# Side-chain replacements in a minibinder against holo-[acyl-carrier-protein] synthase

The site on bacterial holo-[acyl-carrier-protein] synthase posed a mixed chemical problem. Its largely helical surface placed aromatic and aliphatic side chains among charged ones, so a binder had to cover nonpolar groups while accommodating their polar neighbors. All structures and outcomes described here were computed, and none was measured experimentally.

Target sequence: MSPIGLGIDLVEVERIRDLLTKHGDRFKNRTFTPGEIAYCDACADPAMHYAARFAAKEAAAKALGTGLWAEGVDWKDIEVIREASGKPTLHLHGGAGLHAQNQGATRLLISLTHTKELAQAQVILA

Starting 67-residue minibinder: GLSRAERLEIRIRILKPILDPLEAELAAAEAREGGNKSPATKALEEKTGAVSFAYEFSILQLPSALQ

A model of the two together, with the target as the first chain:
């Protein structure tokens, strides 16, 4: 089995913190699912976790292909869910799910990391 | 067609001259009214917030320069 696509994205946590501070629910509700919001807001420093999820959505879009955002895919169609073990997984909905299916993808693999300054996500579509 | 970055840069360029006068108008209204905002000032605040978000969210989507 060979990878079909790869995406990587790096996000400065302070850019996310600025949007959270200035725009609050307008930013949260545009970009993140209710489940993602609930998880991030329960964390000690929500900005790092929001940044990781923003990076995950960008990385997933890159793995799915150039121009995905222009094709009507919503930010909330790409969802990060933590398993009970703490392992992050990607769930694709709507247009993002259709793009993965049309490419013959059967798996998405994700890895997330962050510091106080940076969040990074890597996505493999297989 | 334009790339995603080019479309975002155009959006940013269009939004800035709309946003700056709105922010100035809001600041002036808030200075005149203090803490008891009129309905017109509340509407201006909402419009300014929406334009500000569109502007800053577009910037967020551009790659940051990492050196």

In the starting model, the binder's second helix supplied most of the contacts, and Arg4 reached the target from the first helix. Each candidate carried one replacement and was compared with the current lead, initially the starting design.

## 1. Q61M

The Q61M candidate scored below the current lead. Methionine packed against the target's Trp75, as glutamine had, but the backbone hydrogen bond from binder Leu62 to target Arg15 disappeared. A less polar side chain brought no advantage beside this aromatic ring.

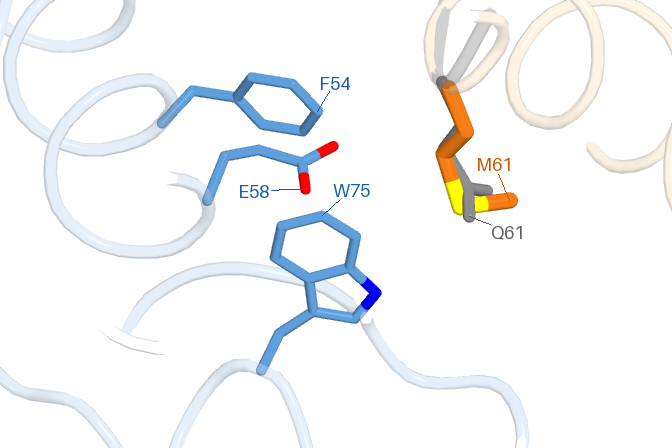
Q61M near target Phe54, Glu58 and Trp75, with the old side chain in gray, the new one in orange and target residues in blue. These views use one predicted model apiece and draw its polar contacts as dashes; the text counts only contacts that most of the models share.

## 2. A50K

Introducing A50K left the score essentially unchanged. Alanine at this second-helix position only grazed the target's Arg26, and lysine did likewise. The added positive charge probably stayed too peripheral to matter.

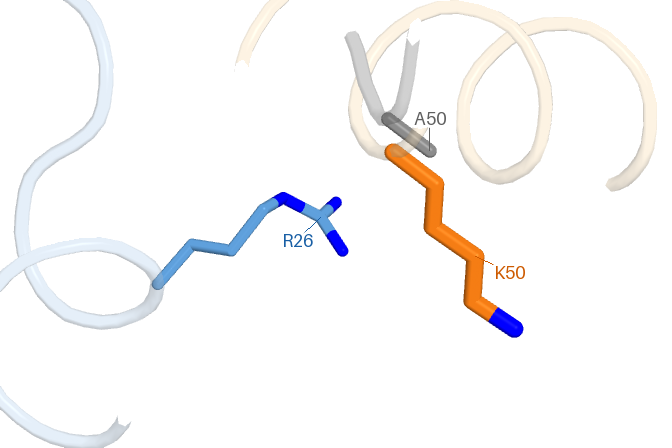
A50K beside target Arg26.

## 3. F57V

With F57V, the candidate scored far below the current lead. Phe57, on the second helix, had packed against the target's Phe27, Phe54 and Trp75, whereas the valine variant could not be placed on the target with confidence. Valine was presumably too short to fill this aromatic pocket, and its branching also suits a helix poorly.

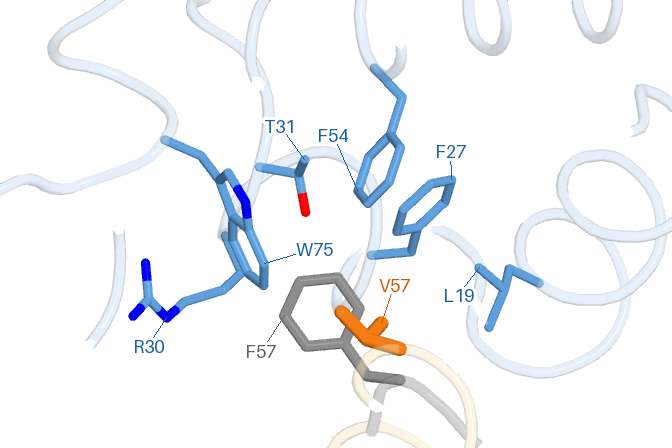
F57V among target Leu19, Phe27, Arg30, Thr31, Phe54 and Trp75.

## 4. E46D

E46D scored about level with the current lead. Both acids formed a salt bridge from the second helix to the target's Arg26, whose long, flexible side chain could apparently accommodate either reach.

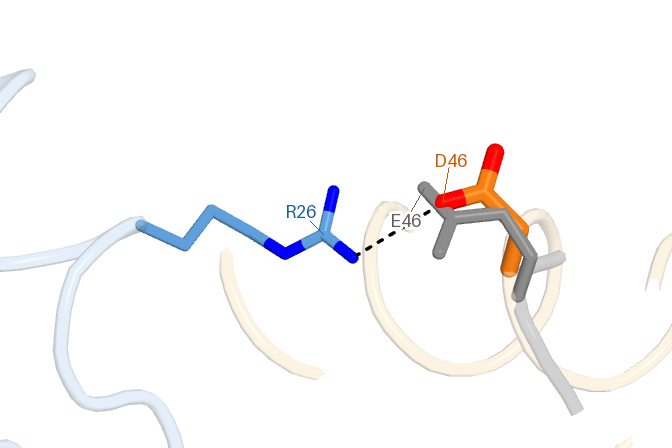
E46D beside target Arg26.

## 5. L62I

The L62I replacement made no appreciable difference to the score. This second-helix residue hydrogen-bonded to the target's Arg15 through its backbone, and the bond survived the exchange of one aliphatic isomer for another.

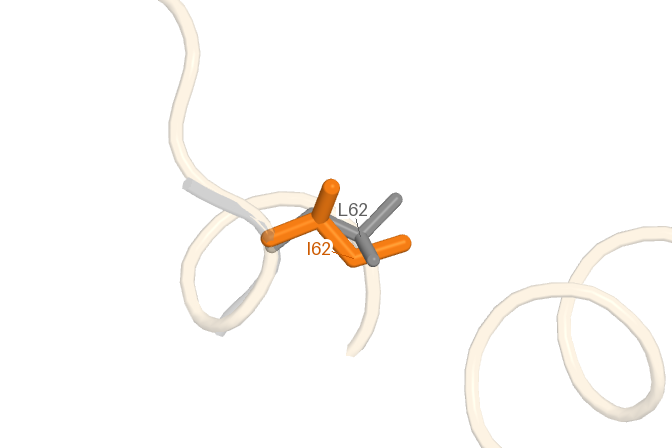
L62I, with no target residue close enough to be drawn.

## 6. E56D

The candidate carrying E56D scored above the current lead and took its place. Aspartate kept the salt bridge to target Lys22 and the hydrogen bond to target His23, while its packing shifted from Lys22 to His23. The shorter acid may have held these partners closer to the second helix, with less side-chain freedom to lose on binding.

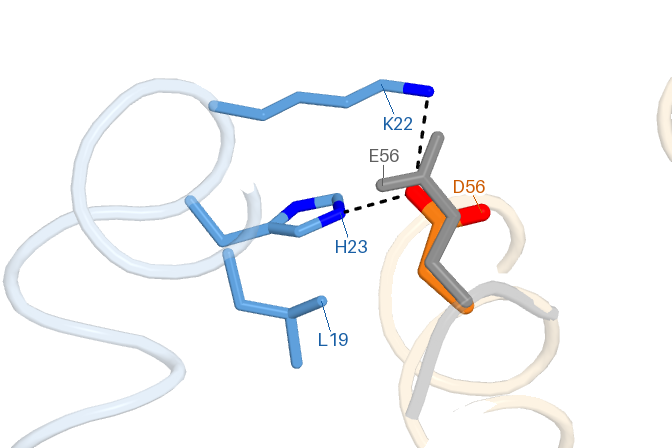
E56D with target Leu19, Lys22 and His23.

## 7. A50K

Tried again in the Asp56 background, A50K scored on a par with the current lead. Lysine once more made only glancing contact with the target's Arg26, like the alanine it replaced.

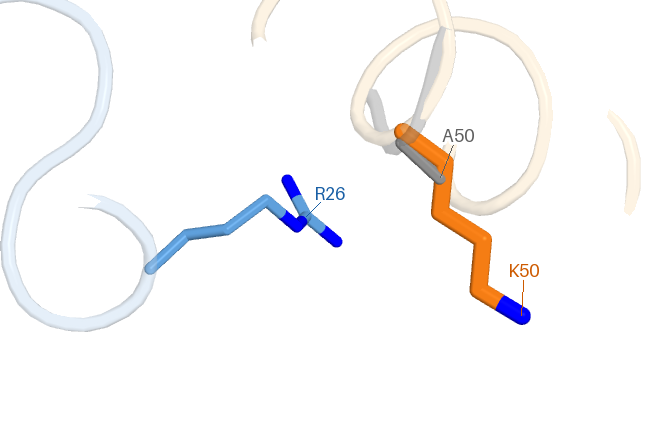
A50K and the neighboring target Arg26.

## 8. Q61M

When Q61M was added to the Asp56 design, the score fell below that of the current lead. Packing on the target's Trp75 persisted, and this time no contact was lost elsewhere, so the earlier loss of a backbone bond could not explain both results. Glutamine's amide may have better suited a partly exposed position, although the contacts did not establish this.

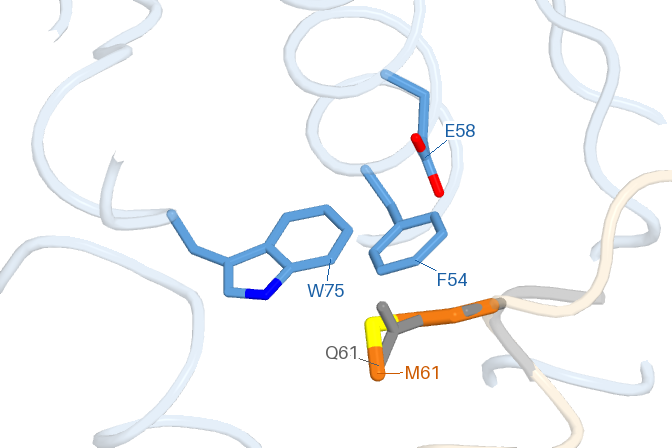
Q61M near target Phe54, Glu58 and Trp75.

## 9. G35K

G35K neither raised nor lowered the score appreciably. Neither glycine nor lysine at this loop position made lasting contact with the target. Elsewhere, binder Ser64 began to pack against target Arg15, with no evident benefit.

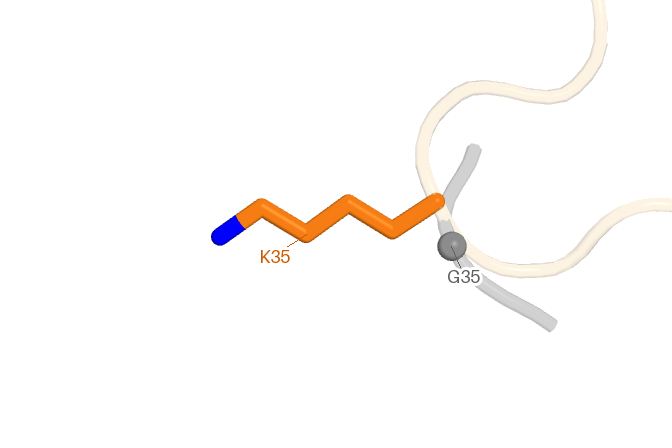
G35K, with no target residue near enough to show.

## 10. E6Q

The E6Q candidate roughly matched the current lead. This first-helix position had no persistent target partner as either acid or amide, which probably explained why removing its charge mattered little.

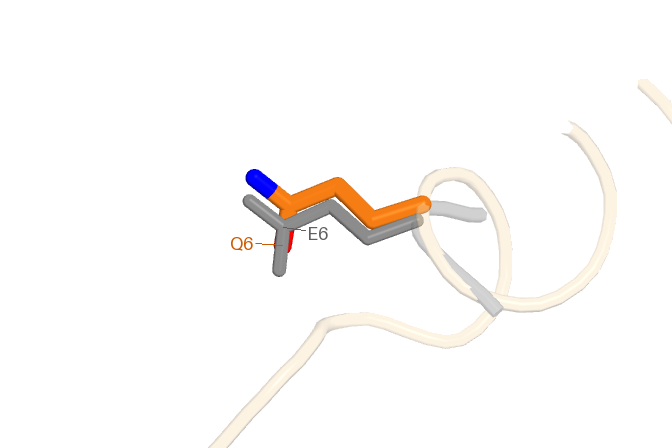
E6Q, with no target residue within drawing range.

## 11. P63A

P63A scored above the current lead and was carried forward together with Asp56. Alanine, like proline, only brushed the target's Arg15, but the surrounding contacts changed. Binder Ser64 and Gln67 gained hydrogen bonds to target Asp9, and Ser64 also gained a backbone hydrogen bond with target Lys62. Meanwhile, binder Ile59 and Leu60 lost their backbone bonds to Arg15.

Proline restricts the backbone and lacks the amide hydrogen used in helical bonding. Removing it plausibly let the end of the second helix settle against the target strand carrying Asp9.

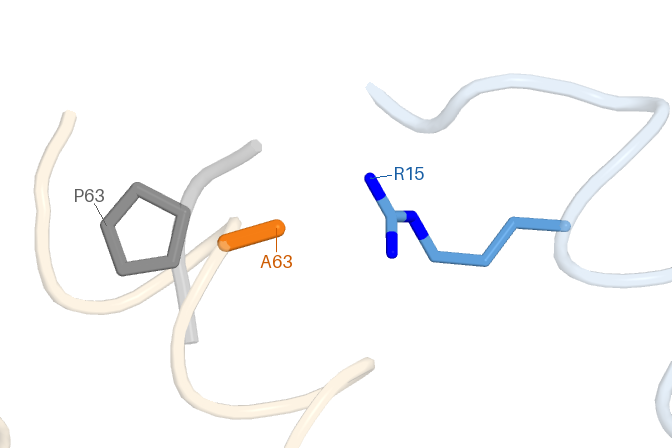
P63A beside target Arg15.

## 12. R4E

Reversing a charge with R4E gave much the same score as the current lead. Glutamate lost arginine's salt bridge to target Glu58 but still packed on target Trp69, and binder Arg7 gained packing against target Ala70. Either the salt bridge contributed little or the new contact offset its loss.

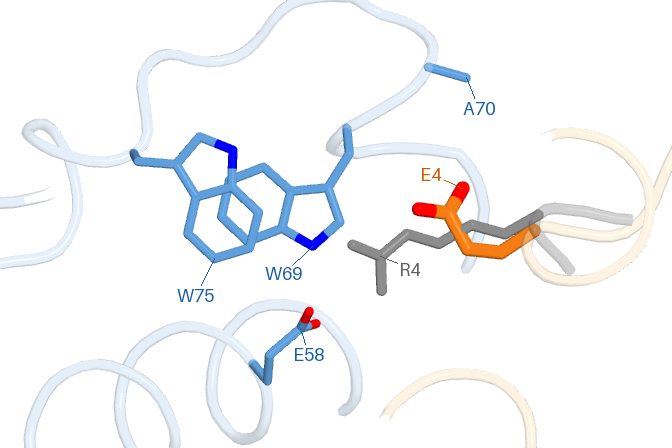
R4E with target Glu58, Trp69, Ala70 and Trp75.

## 13. R4Y

R4Y, at the same position, scored below the current lead. Tyrosine also retained packing on target Trp69 and gave up the salt bridge to target Glu58. Since glutamate had been tolerated, the missing bridge alone was an insufficient explanation. The rigid ring may have fitted less well, and no compensating contact from binder Arg7 appeared.

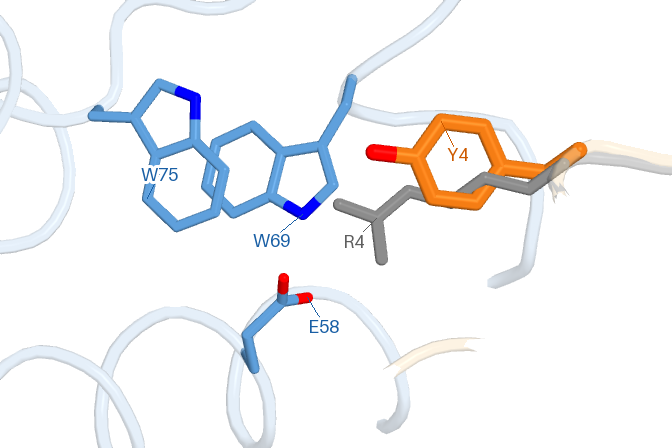
R4Y with target Glu58, Trp69 and Trp75.

## 14. A63I

After A63I, the score stayed close to that of the current lead. Isoleucine packed against the target's Arg15, which alanine had scarcely reached, while binder Gln67 lost its hydrogen bond to target Asp9. These changes may have canceled, and the result was consistent with proline's removal mattering more than the choice of alanine.

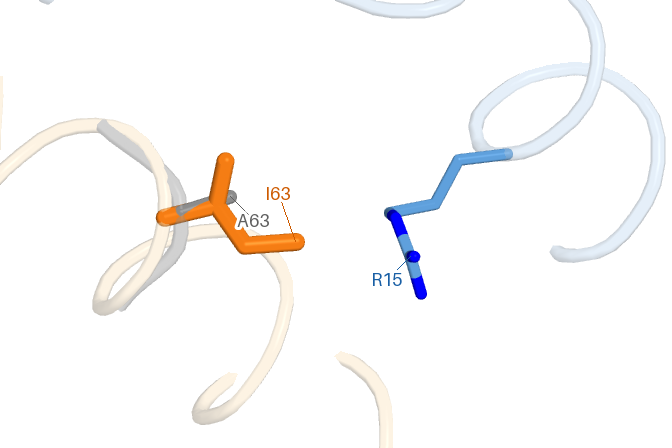
A63I beside target Arg15.

## 15. L60F

The larger side chain of L60F produced a candidate that scored below the current lead. Leu60, on the second helix, had packed on target Arg15, Ile16, Leu19, Phe27 and Phe54. Phenylalanine exchanged the Phe27 contact for one with target Val11, and binder Phe57 lost the packing it had by then acquired on target Thr31. The ring may have been too bulky to sit here without disturbing its neighbor.

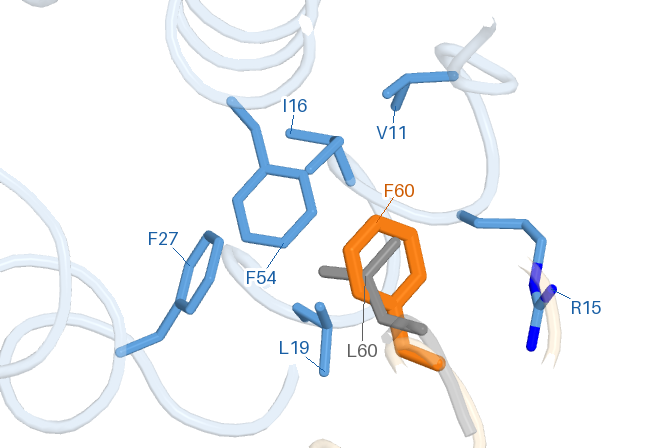
L60F among target Val11, Arg15, Ile16, Leu19, Phe27 and Phe54.

## 16. F53M

F53M returned a score comparable to the current lead's. From the second helix, methionine packed on the same target residues as phenylalanine: His23, Arg26, Phe27 and Arg30. Nonpolar bulk thus appeared sufficient here, without an aromatic ring.

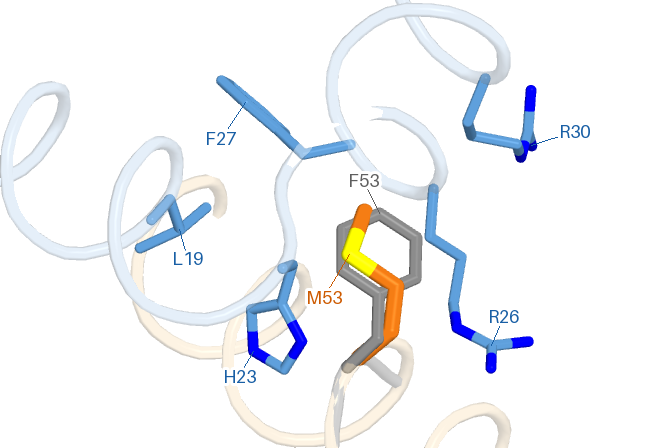
F53M among target Leu19, His23, Arg26, Phe27 and Arg30.

## 17. I59Y

Little changed in the score with I59Y. Isoleucine and tyrosine both lay at the fringe of the target's Arg15, and the ring and hydroxyl found no new partner from this part of the second helix.

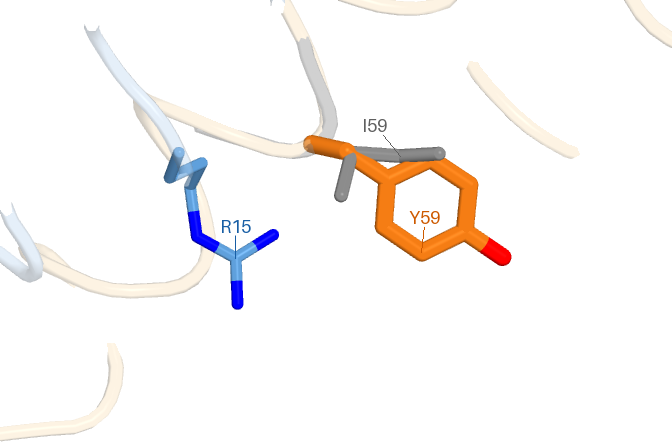
I59Y beside target Arg15.

## 18. L60M

The L60M candidate scored about even with the current lead. Like phenylalanine, methionine reached target Val11 and left Phe27 while keeping leucine's other partners, so that exchange was not in itself costly. Here, however, binder Phe57 stayed on target Thr31, suggesting that a flexible chain could adapt where a ring could not.

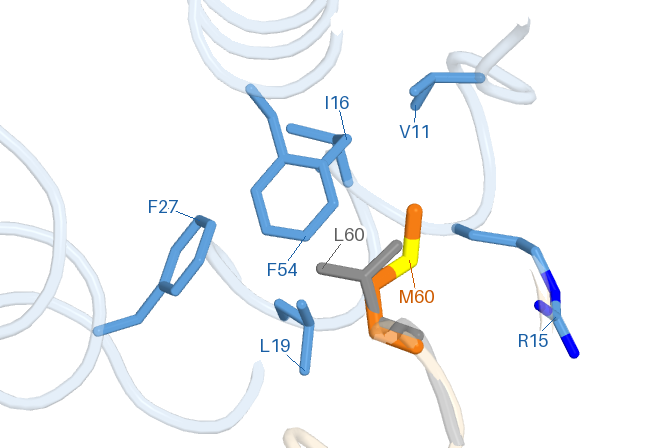
L60M among target Val11, Arg15, Ile16, Leu19, Phe27 and Phe54.

## The final design and what the predictions favored

The best design combined E56D and P63A. It scored far above the starting design, and its interface was predicted with confidence.

Final sequence: GLSRAERLEIRIRILKPILDPLEAELAAAEAREGGNKSPATKALEEKTGAVSFAYDFSILQLASALQ

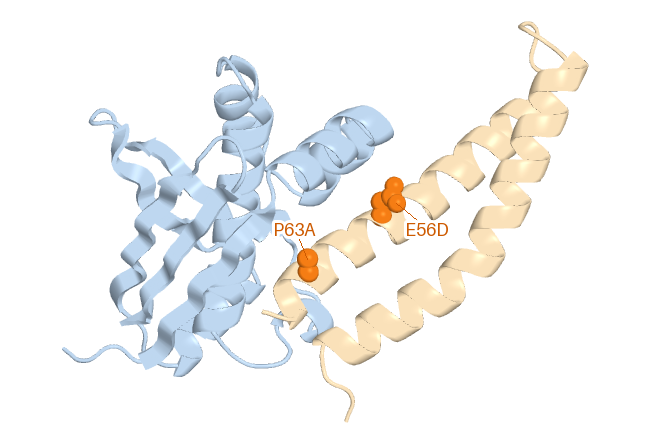
The final complex, with the target in pale blue, the binder in pale orange and side chains that differ from the start as orange spheres.

The predictions favored a hydrophobic helical face built on binder positions 53, 57 and 60. Position 57 appeared to need a large side chain such as phenylalanine against target Phe27, Thr31, Phe54 and Trp75. Position 60 suited leucine or methionine near target Ile16 and Leu19, and position 53 accepted phenylalanine or methionine.

Around this core, the models favored the short acid Asp56 against target Lys22 and His23, and glutamine at binder position 61 beside target Trp75. Either acid served at position 46, opposite target Arg26. Alanine or isoleucine at position 63 was preferable to proline, and with alanine both binder Ser64 and Gln67 hydrogen-bonded to target Asp9. Position 4 accepted arginine or glutamate against target Trp69.

The choices to avoid, by these predictions, were above all valine at binder position 57, and also phenylalanine at 60, methionine at 61, tyrosine at 4 and proline at 63.